The target is a bacterial cupin domain-containing protein: MKIVRWDAAAHRFSPEKMQKVGLFSSERFFLDLYCLEPGQSQKPHAHDGSDKVYLVVEGRGRFRVAGEEQSLGAGEGVMAGAGDVHGIANDSEERLVVLTLMAPPPQ

The starting antibody Fv, numbered sequentially along each chain, is: VH: QVQLVQSGAEVKKPGSSVKVSCKASGYDANIYDLHWVRQAPGQGLEWMGEILSKLFGTDYNQRFKGRVTITADESTSTAYMELSSLRSEDTAVYYCARLENTEDGFYSIWGQGTLVTVSS VL: DIVMTQTPLSLSVTPGQPASISCRSSQSLLVSSGKNHLHWYLQKPGQSPQLLIYEASNRASGVPDRFSGSGSGTDFTLKISRVEAEDVGVYYCMQNRGASVTFGQGTKLEIK

Predicted complex (target, then binder):
């Protein structure tokens, strides 16, 4: 069996851009940690055939899904369904860590 | 009550540029989720682009091939749309509009429109 | 881009009679929350567009109840139960689900 770490020791950050730490993947999904320093973001985009789930582990971020924006913190999450335009931004002064599932993976 | 007030009508020569302003006023003078839409005489509405937010940036209709630039000045609550390399077919009324999805509904406020005439 | 197709492009209606306008999208406008990102506007002569119906079926504030919207996914309808003289103008459907916003071609409503 494959075992992964997703606690603080697995978090990775860069001053240049947000980081993605791979946890699990297959032909049917991936599960990553997205790690964002303050001011980092992933610009809104869509995946026509894939659902994406964001689950906040640490910090607080701004999530845009299908034109709606909300600030979400640890213990909160949101899903962008196939074709929904979505983005994530760390507009706080603290680090943001988000478990991110996408099924199926992008083509 | 929120209002979007646009700059006045302009007459331009082919090959030049125009910059239209859109000032938000009122208790919610927000210049984000702001879109630019144009309407040629007797024609329908054509979306040009938007500014979503400071961190999410701008997005453009690819039909304009990089001729459109949308900017915002938070200090004056004013957004700008600049259209370069003007052609006669760019003669239109240019609108700014706040088009915002919310949990409880949809917010839609339009400016009065700015006529831009491109003639030789 | 999501293509929006309105039918008819023109209507001539006797006052007091109903009118119906169809809007079809090339892709579903139903987002995962269950909302349809489809909105109807009226542009009266010489004016900016004004919102009539948002999210397919909700009347905007101040819009008379003779206006109603229906449909989901790719097929949407705006109905006016009894057309009045003040309803003259061009009706547009608009989608804002996609990365770009698109409008239908417009339906011009006239009184005969």
């Amino acid at each position: 069996m494959k075992i992964v770490r997703w606690d603080a020791a697995a978090h990775r950050f860069s001053p240049e851009k947000m980081q993605k730490v791979g946890l699990f993947s297959s032909e049917r999904f991936f599960l990553d940690l997205y790690c964002l320093e303050p001011g980092q973001s992933q610009k809104p985009h869509a995946h026509d055939g894939s659902d994406k789930v964001y689950l906040v582990v640490e910090g607080r971020g701004r999530f845009r899904v299908a034109g709606e924006e909300q600030s979400l913190g640890a213990g909160e999450g949101v899903m962008a369904g196939a074709g929904d335009v979505h983005g994530i931004a760390n507009d706080s002064e603290e680090r943001l860590v988000v478990l991110t599932l996408m099924a199926p993976p992008p083509q | 009550q929120v209002q979007l007030v646009q700059s006045g009508a302009e007459v331009k020569k082919p090959g030049s540029s125009v910059k239209v302003s859109c000032k938000a006023s009122g208790y919610d003078a927000n210049i984000y989720d702001l879109h630019w839409v144009r309407q040629a005489p007797g024609q329908g509405l054509e979306w040009m682009g938007e500014i979503l937010s400071k961190l999410f940036g701008t997005d453009y209709n690819q039909r304009f091939k990089g001729r459109v630039t949308i900017t915002a000045d938070e200090s004056t609550s004013t957004a700008y749309m600049e259209l370069s390399s003007l052609r006669s077919e760019d003669t239109a009324v240019y609108y700014c509009a706040r088009l915002e999805n919310t949990e409880d509904g949809f917010y839609s406020i339009w400016g009065q429109g700015t006529l831009v005439t491109v003639s030789s | 881009d999501i293509v929006m197709t309105q039918t008819p492009l023109s209507l001539s209606v006797t006052p007091g009679q109903p009118a119906s306008i169809s809007c079809r999208s090339s892709q579903s406008l139903l987002v995962s929350s269950g909302k349809n990102h489809l909105h109807w506007y009226l542009q009266k002569p010489g004016q900016s567009p004004q919102l009539l119906i948002y999210e397919a079926s909700n009347r905007a504030s101040g819009v008379p109840d003779r206006f109603s919207g229906s449909g989901s996914g790719t097929d949407f309808t705006l109905k006016i139960s009894r057309v009045e003289a003040e309803d003259v103008g061009v009706y547009y459907c608009m989608q804002n689900r996609g990365a770009s916003v698109t409008f239908g071609q417009g339906t011009k409503l006239e009184i005969k």

Every structure and binding effect here is computed rather than measured, so each is at best a reasonable guess.

## Design 1

What does VH Phe56Leu/VL Ser32Asn, in CDR-H2 and CDR-L1, do to binding?

Prediction: The variant is expected to be a far weaker binder, so the starting Fv remains the working design. Originally, VH Phe56 lies against target Pro44, Arg64, Glu69, Gly87, Ile88 and Ala89, while VL Ser32 hydrogen-bonds to target Asp84. The variant cannot be placed reliably on the target, and either swap could be responsible.

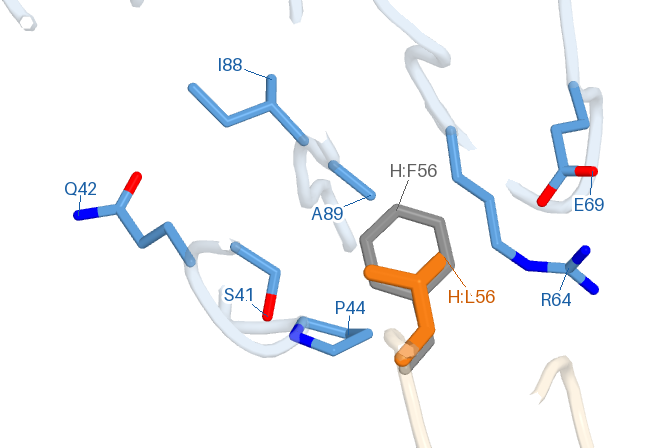
VH Phe56Leu, with the old side chain gray, the new one orange, and target residues including Pro44, Arg64 and Ile88 blue. Here and below, any dashes link polar atoms that lie close in one sampled model; only those that persist from model to model count as bonds in the text.

## Design 2

How does VH Asp33Phe, in CDR-H1, fare?

Prediction: It is predicted to weaken binding greatly and is dropped. VH Asp33 forms a salt bridge with target Arg64, which phenylalanine cannot do. No dependable binding mode emerges, plausibly because of the lost charge, the added bulk or both.

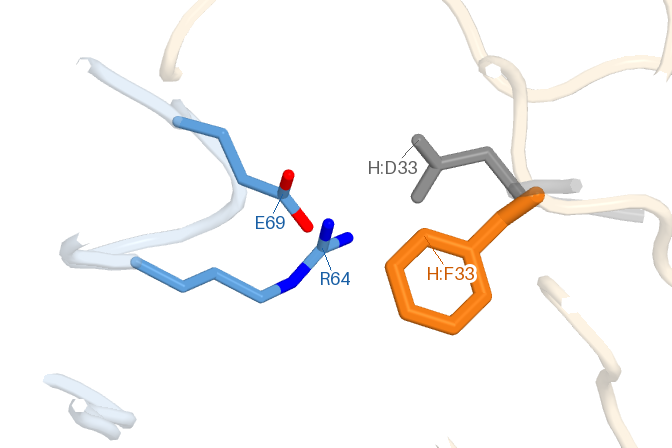
VH Asp33Phe, overlaid on the earlier pose, with target Arg64 and Glu69.

## Design 3

What follows from VH Asp104Thr, in CDR-H3?

Prediction: A much weaker binder is expected, and the aspartate stays. VH Asp104 has no consistent contact with the target, yet with threonine the whole pose becomes uncertain. The contacts do not explain this; perhaps aspartate supports the loop's shape.

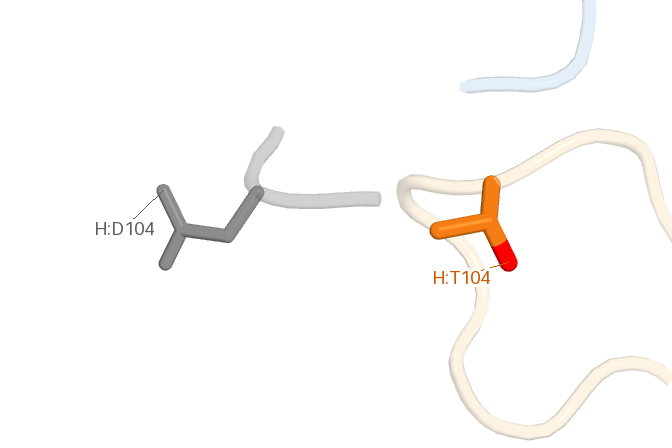
VH Asp104Thr, overlaid on the earlier pose, with no target residue near enough to draw.

## Design 4

What is the effect of VH Phe56Ile alone?

Prediction: This swap is predicted to weaken binding sharply and is discarded. The phenyl ring spans a patch from target Pro44 to Ile88 and Ala89, whereas isoleucine yields no trustworthy pose. Hydrophobicity alone seems insufficient, and the patch probably needs the ring's reach and flat face.

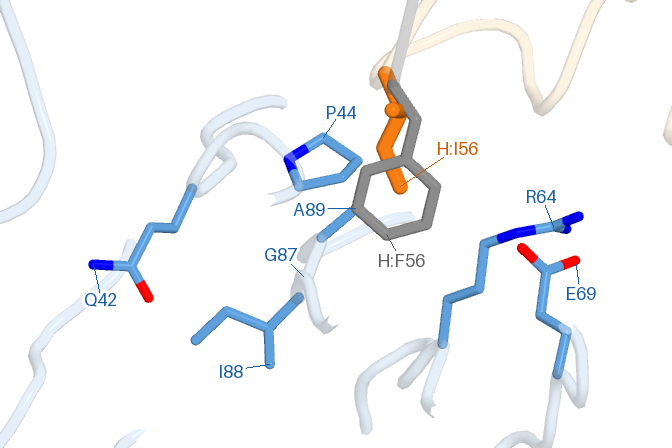
VH Phe56Ile among target residues including Pro44, Arg64, Ile88 and Ala89.

## Design 5

How does binding respond to VH Leu52Trp, in CDR-H2?

Prediction: The result is expected to be a weaker binder, so leucine stays. Leucine rests against target Pro44 and Arg64. Tryptophan keeps both and reaches target Val85, but VH Phe56 loses contact with target Glu69, suggesting that the larger side chain disturbs its neighbor.

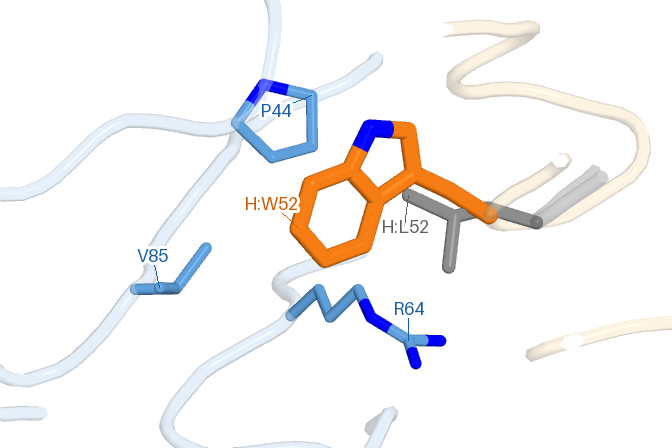
VH Leu52Trp with target Pro44, Arg64 and Val85.

## Design 6

What comes of VL Lys35Tyr/Arg97His, in CDR-L1 and CDR-L3?

Prediction: The pair is predicted to weaken binding and is not kept. VL Lys35 forms a salt bridge with target Glu68, while tyrosine finds no lasting partner. Histidine keeps the contact of VL Arg97 with target Gly83, but loses its salt bridge to Asp84 and its hydrogen bond to the Ala82 backbone. Lost charge pairing is a likely cause, though neither swap is isolated.

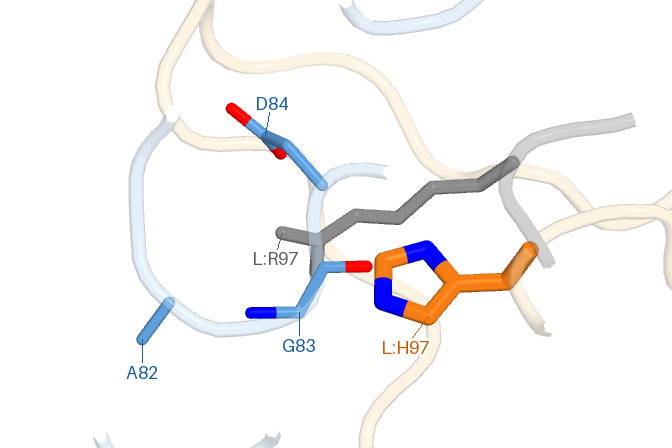
VL Arg97His with target Ala82, Gly83 and Asp84.

## Design 7

What happens with VL Val31Arg, in CDR-L1?

Prediction: Binding is predicted to weaken severely, and valine is retained. Valine sits against target Ala66; with arginine, the Fv has no reliable placement. A long, charged side chain may not fit this small nonpolar contact, even with acidic target residues nearby.

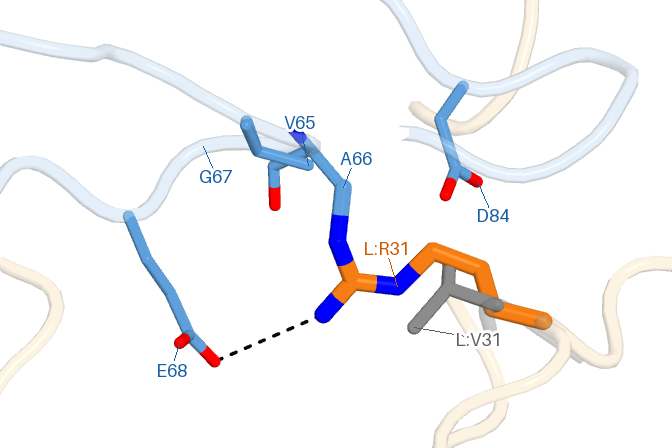
VL Val31Arg with target residues including Ala66, Glu68 and Asp84.

## Design 8

How does VH Thr58Ile/Glu103Pro, in CDR-H2 and CDR-H3, compare with the working design?

Prediction: It is expected to be a stronger binder and becomes the working design. The backbone hydrogen bond from VH Thr58 to target Lys43 is not seen with isoleucine here. VH Glu103 grazes target Glu68 and Gln70, and proline grazes only Glu68.

Elsewhere, VH Ser53 gains a hydrogen bond to target Glu69 and VL Ser32 a backbone hydrogen bond to target Asp84, while VH Leu55 loses its backbone bond to target Ser41. Proline may stiffen the loop or relieve repulsion between acids, but the credit belongs to the pair.

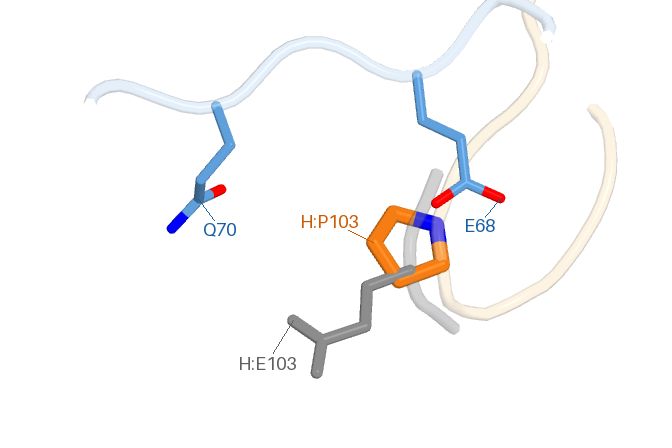
VH Glu103Pro with target Glu68 and Gln70.

## Design 9

What does VH Asp33Val/Phe56Asn do?

Prediction: A far weaker binder is expected, and both swaps are dropped. Valine cannot reproduce the salt bridge to target Arg64, and small, polar asparagine is unlikely to cover the ring's patch. The pose is too uncertain to read new contacts, and the two effects cannot be separated.

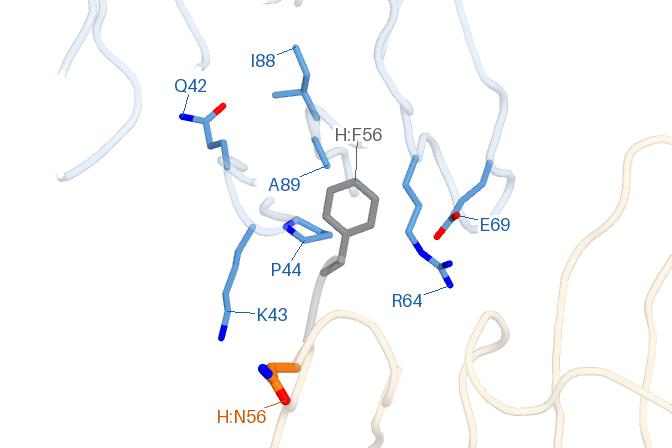
VH Phe56Asn, overlaid on the earlier pose, with target residues including Pro44, Arg64 and Ile88.

## Design 10

Where does VL Ala99Leu, in CDR-L3, lead?

Prediction: It is predicted to strengthen binding and joins the working design. Alanine only brushes target Val85, whereas leucine settles against it. The longer side chain probably buries nonpolar surface that a methyl group leaves exposed.

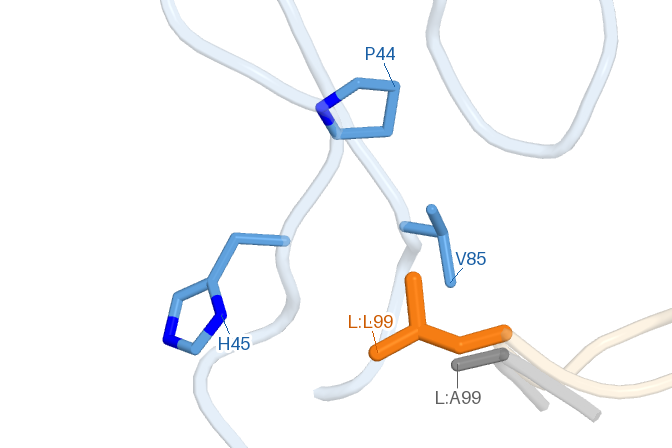
VL Ala99Leu with target Pro44, His45 and Val85.

## Design 11

How does VH Leu55Tyr, in CDR-H2, turn out?

Prediction: Binding is expected to be about the same, so leucine stays. In the working design, leucine touches target Ala89 and Asp91 and again has its backbone hydrogen bond to Ser41. Tyrosine contacts target Arg62 and Asp91 instead, and VL Ser32 loses a hydrogen bond to the target Gly81 backbone. Gains and losses appear to balance.

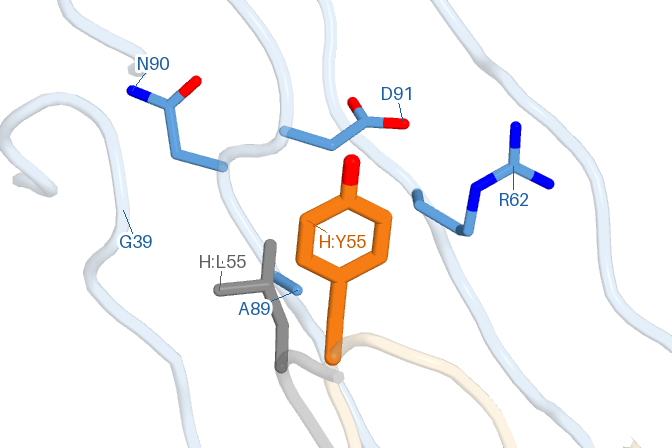
VH Leu55Tyr with target residues including Arg62, Ala89 and Asp91.

## Design 12

What results from VH Glu100Lys, in CDR-H3?

Prediction: This variant is expected to be a stronger binder and takes over as the working design. Neither residue makes a persistent target contact. The only new feature, VH Asp33 lying near the similarly charged target Glu69, does not explain a gain. The charge reversal might suit the target's acidic surface at longer range.

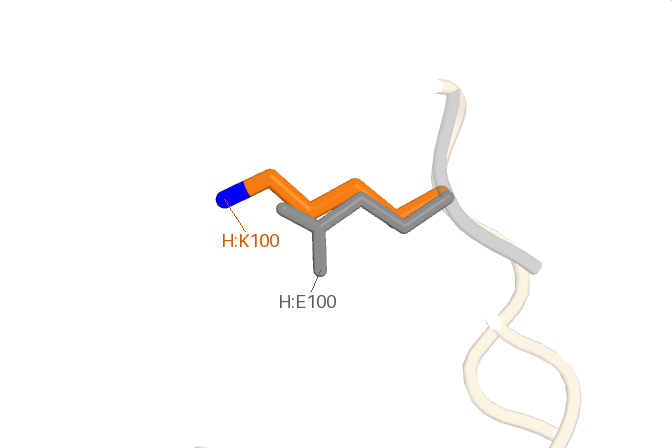
VH Glu100Lys, with no target residue near enough to draw.

## Design 13

What is the outcome of VH Phe56Ile/VL Gly98Arg, in CDR-H2 and CDR-L3?

Prediction: Together they are predicted to weaken binding greatly, and neither is kept. VL Gly98 skims target Val85, while arginine forms a salt bridge with target Asp48. However, VH Ile56 retains only target Pro44 from the ring's broad patch. VL Arg97 also loses its salt bridge to target Asp84, and VH Asp33 is no longer close to target Glu69. Given Design 4, losing the ring probably accounts for much of the decline.

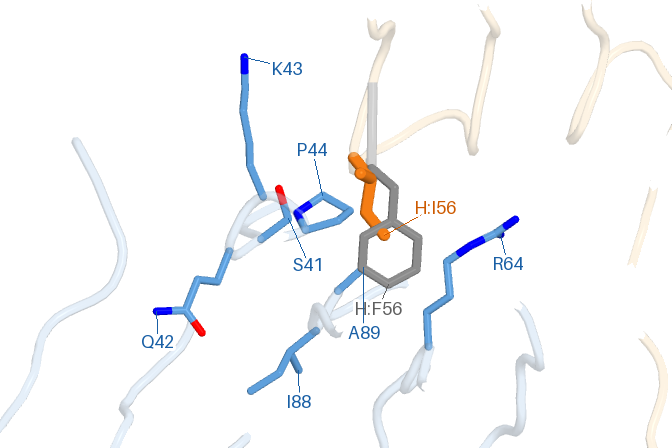
VH Phe56Ile with target residues including Pro44, Arg64 and Ala89.

## Design 14

How does VH Pro103Gly, in CDR-H3, affect binding?

Prediction: Essentially no change is expected, and proline remains. Both residues make only glancing contact with target Glu68. Since flexible glycine does about as well, rigidity is an unlikely explanation for Design 8; removal of the glutamate remains a candidate.

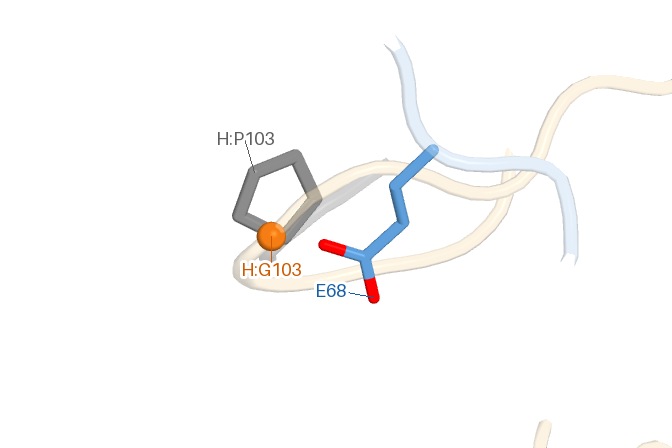
VH Pro103Gly with target Glu68.

## Design 15

What happens with VL Leu99Ile, in CDR-L3?

Prediction: The variant is expected to be a comparable binder, and leucine is retained. Isoleucine lies against target Val85 as leucine does, suggesting that this spot accepts either branching pattern in a nonpolar side chain of this size.

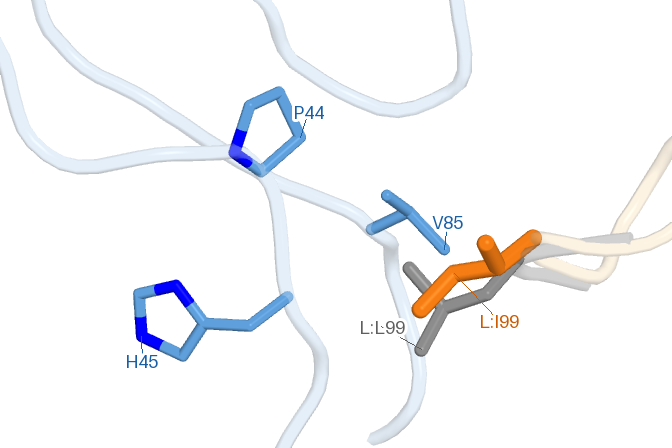
VL Leu99Ile with target Pro44, His45 and Val85.

## Design 16

What follows from VH Asn101Leu, in CDR-H3?

Prediction: It is predicted to weaken binding and is set aside. Both residues rest against target Gly67, so the contacts leave the loss unexplained. A polar amide may suit this stretch of target loop better than a hydrocarbon.

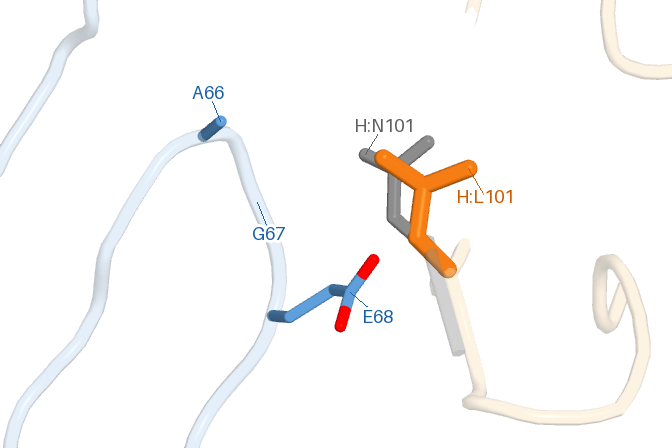
VH Asn101Leu with target Ala66, Gly67 and Glu68.

## Design 17

How does VL Arg97Phe, in CDR-L3, fare?

Prediction: Binding is predicted to hold roughly level, and arginine stays. Arginine lies against target Gly83 and forms a salt bridge with Asp84, while phenylalanine only brushes Gly83 and Val85. VL Leu99 gains contact with target Pro44, which may compensate. This salt bridge seems dispensable, so its loss need not explain Design 6.

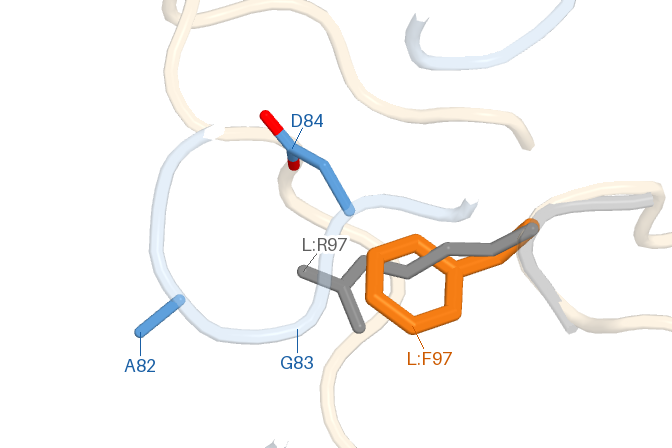
VL Arg97Phe with target Ala82, Gly83 and Asp84.

## Design 18

What does VH Asp59Gln, in CDR-H2, do to binding?

Prediction: A similar binder is expected, and the swap is not adopted. A faint contact with target Lys43 gives way to one with target Pro44, which VL Leu99 now also reaches. Neither aspartate nor glutamine appears to contribute much here.

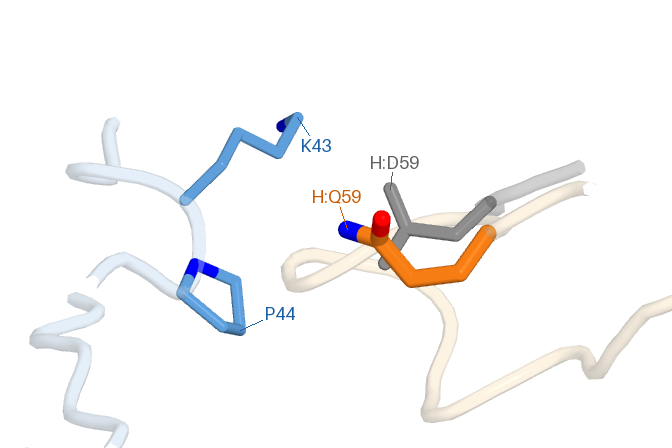
VH Asp59Gln with target Lys43 and Pro44.

## The final design

The best overall is Design 12, carrying VH Thr58Ile/Glu100Lys/Glu103Pro and VL Ala99Leu. Its interface is modelled with confidence, and it is expected to be a far stronger binder than the starting Fv.

Its sequence is: VH: QVQLVQSGAEVKKPGSSVKVSCKASGYDANIYDLHWVRQAPGQGLEWMGEILSKLFGIDYNQRFKGRVTITADESTSTAYMELSSLRSEDTAVYYCARLKNTPDGFYSIWGQGTLVTVSS VL: DIVMTQTPLSLSVTPGQPASISCRSSQSLLVSSGKNHLHWYLQKPGQSPQLLIYEASNRASGVPDRFSGSGSGTDFTLKISRVEAEDVGVYYCMQNRGLSVTFGQGTKLEIK

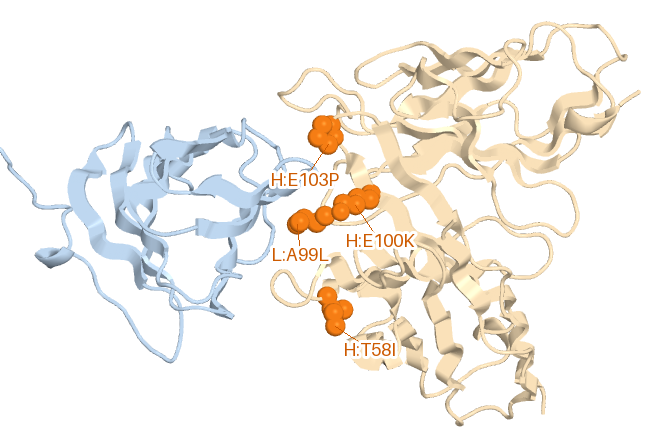
The whole final complex, with the target pale blue, the binder pale orange, and side chains that differ from the start as orange spheres.

## What this target wants

The predictions favor an interface built around an aromatic ring at VH 56, covering target Pro44 and the strand residues around Arg64 and Ile88. Beside it, they favor aspartate at VH 33 to pair with target Arg64, and leucine over tryptophan at VH 52. In the final model, VH Leu55 and Ile58 add backbone hydrogen bonds to target Ser41 and Lys43, respectively.

Along the target's loops, the predictions favor compact VL Val31, which joins VL His37 against target Ala66, polar VH Asn101 against target Gly67, and leucine or isoleucine at VL 99 against target Val85. VL Lys35 pairs with target Glu68, and VL Ser32 and Arg97 with target Asp84, although phenylalanine is tolerated at VL 97.

In CDR-H3, they favor lysine over glutamate at VH 100 and accept proline or glycine at VH 103, but removing acids is no general rule, since VH Asp104 is strongly preferred to threonine. Above all, the predictions argue against trading the VH Phe56 ring for a smaller side chain, making VH Asp33 hydrophobic, or putting a long, charged residue at VL 31.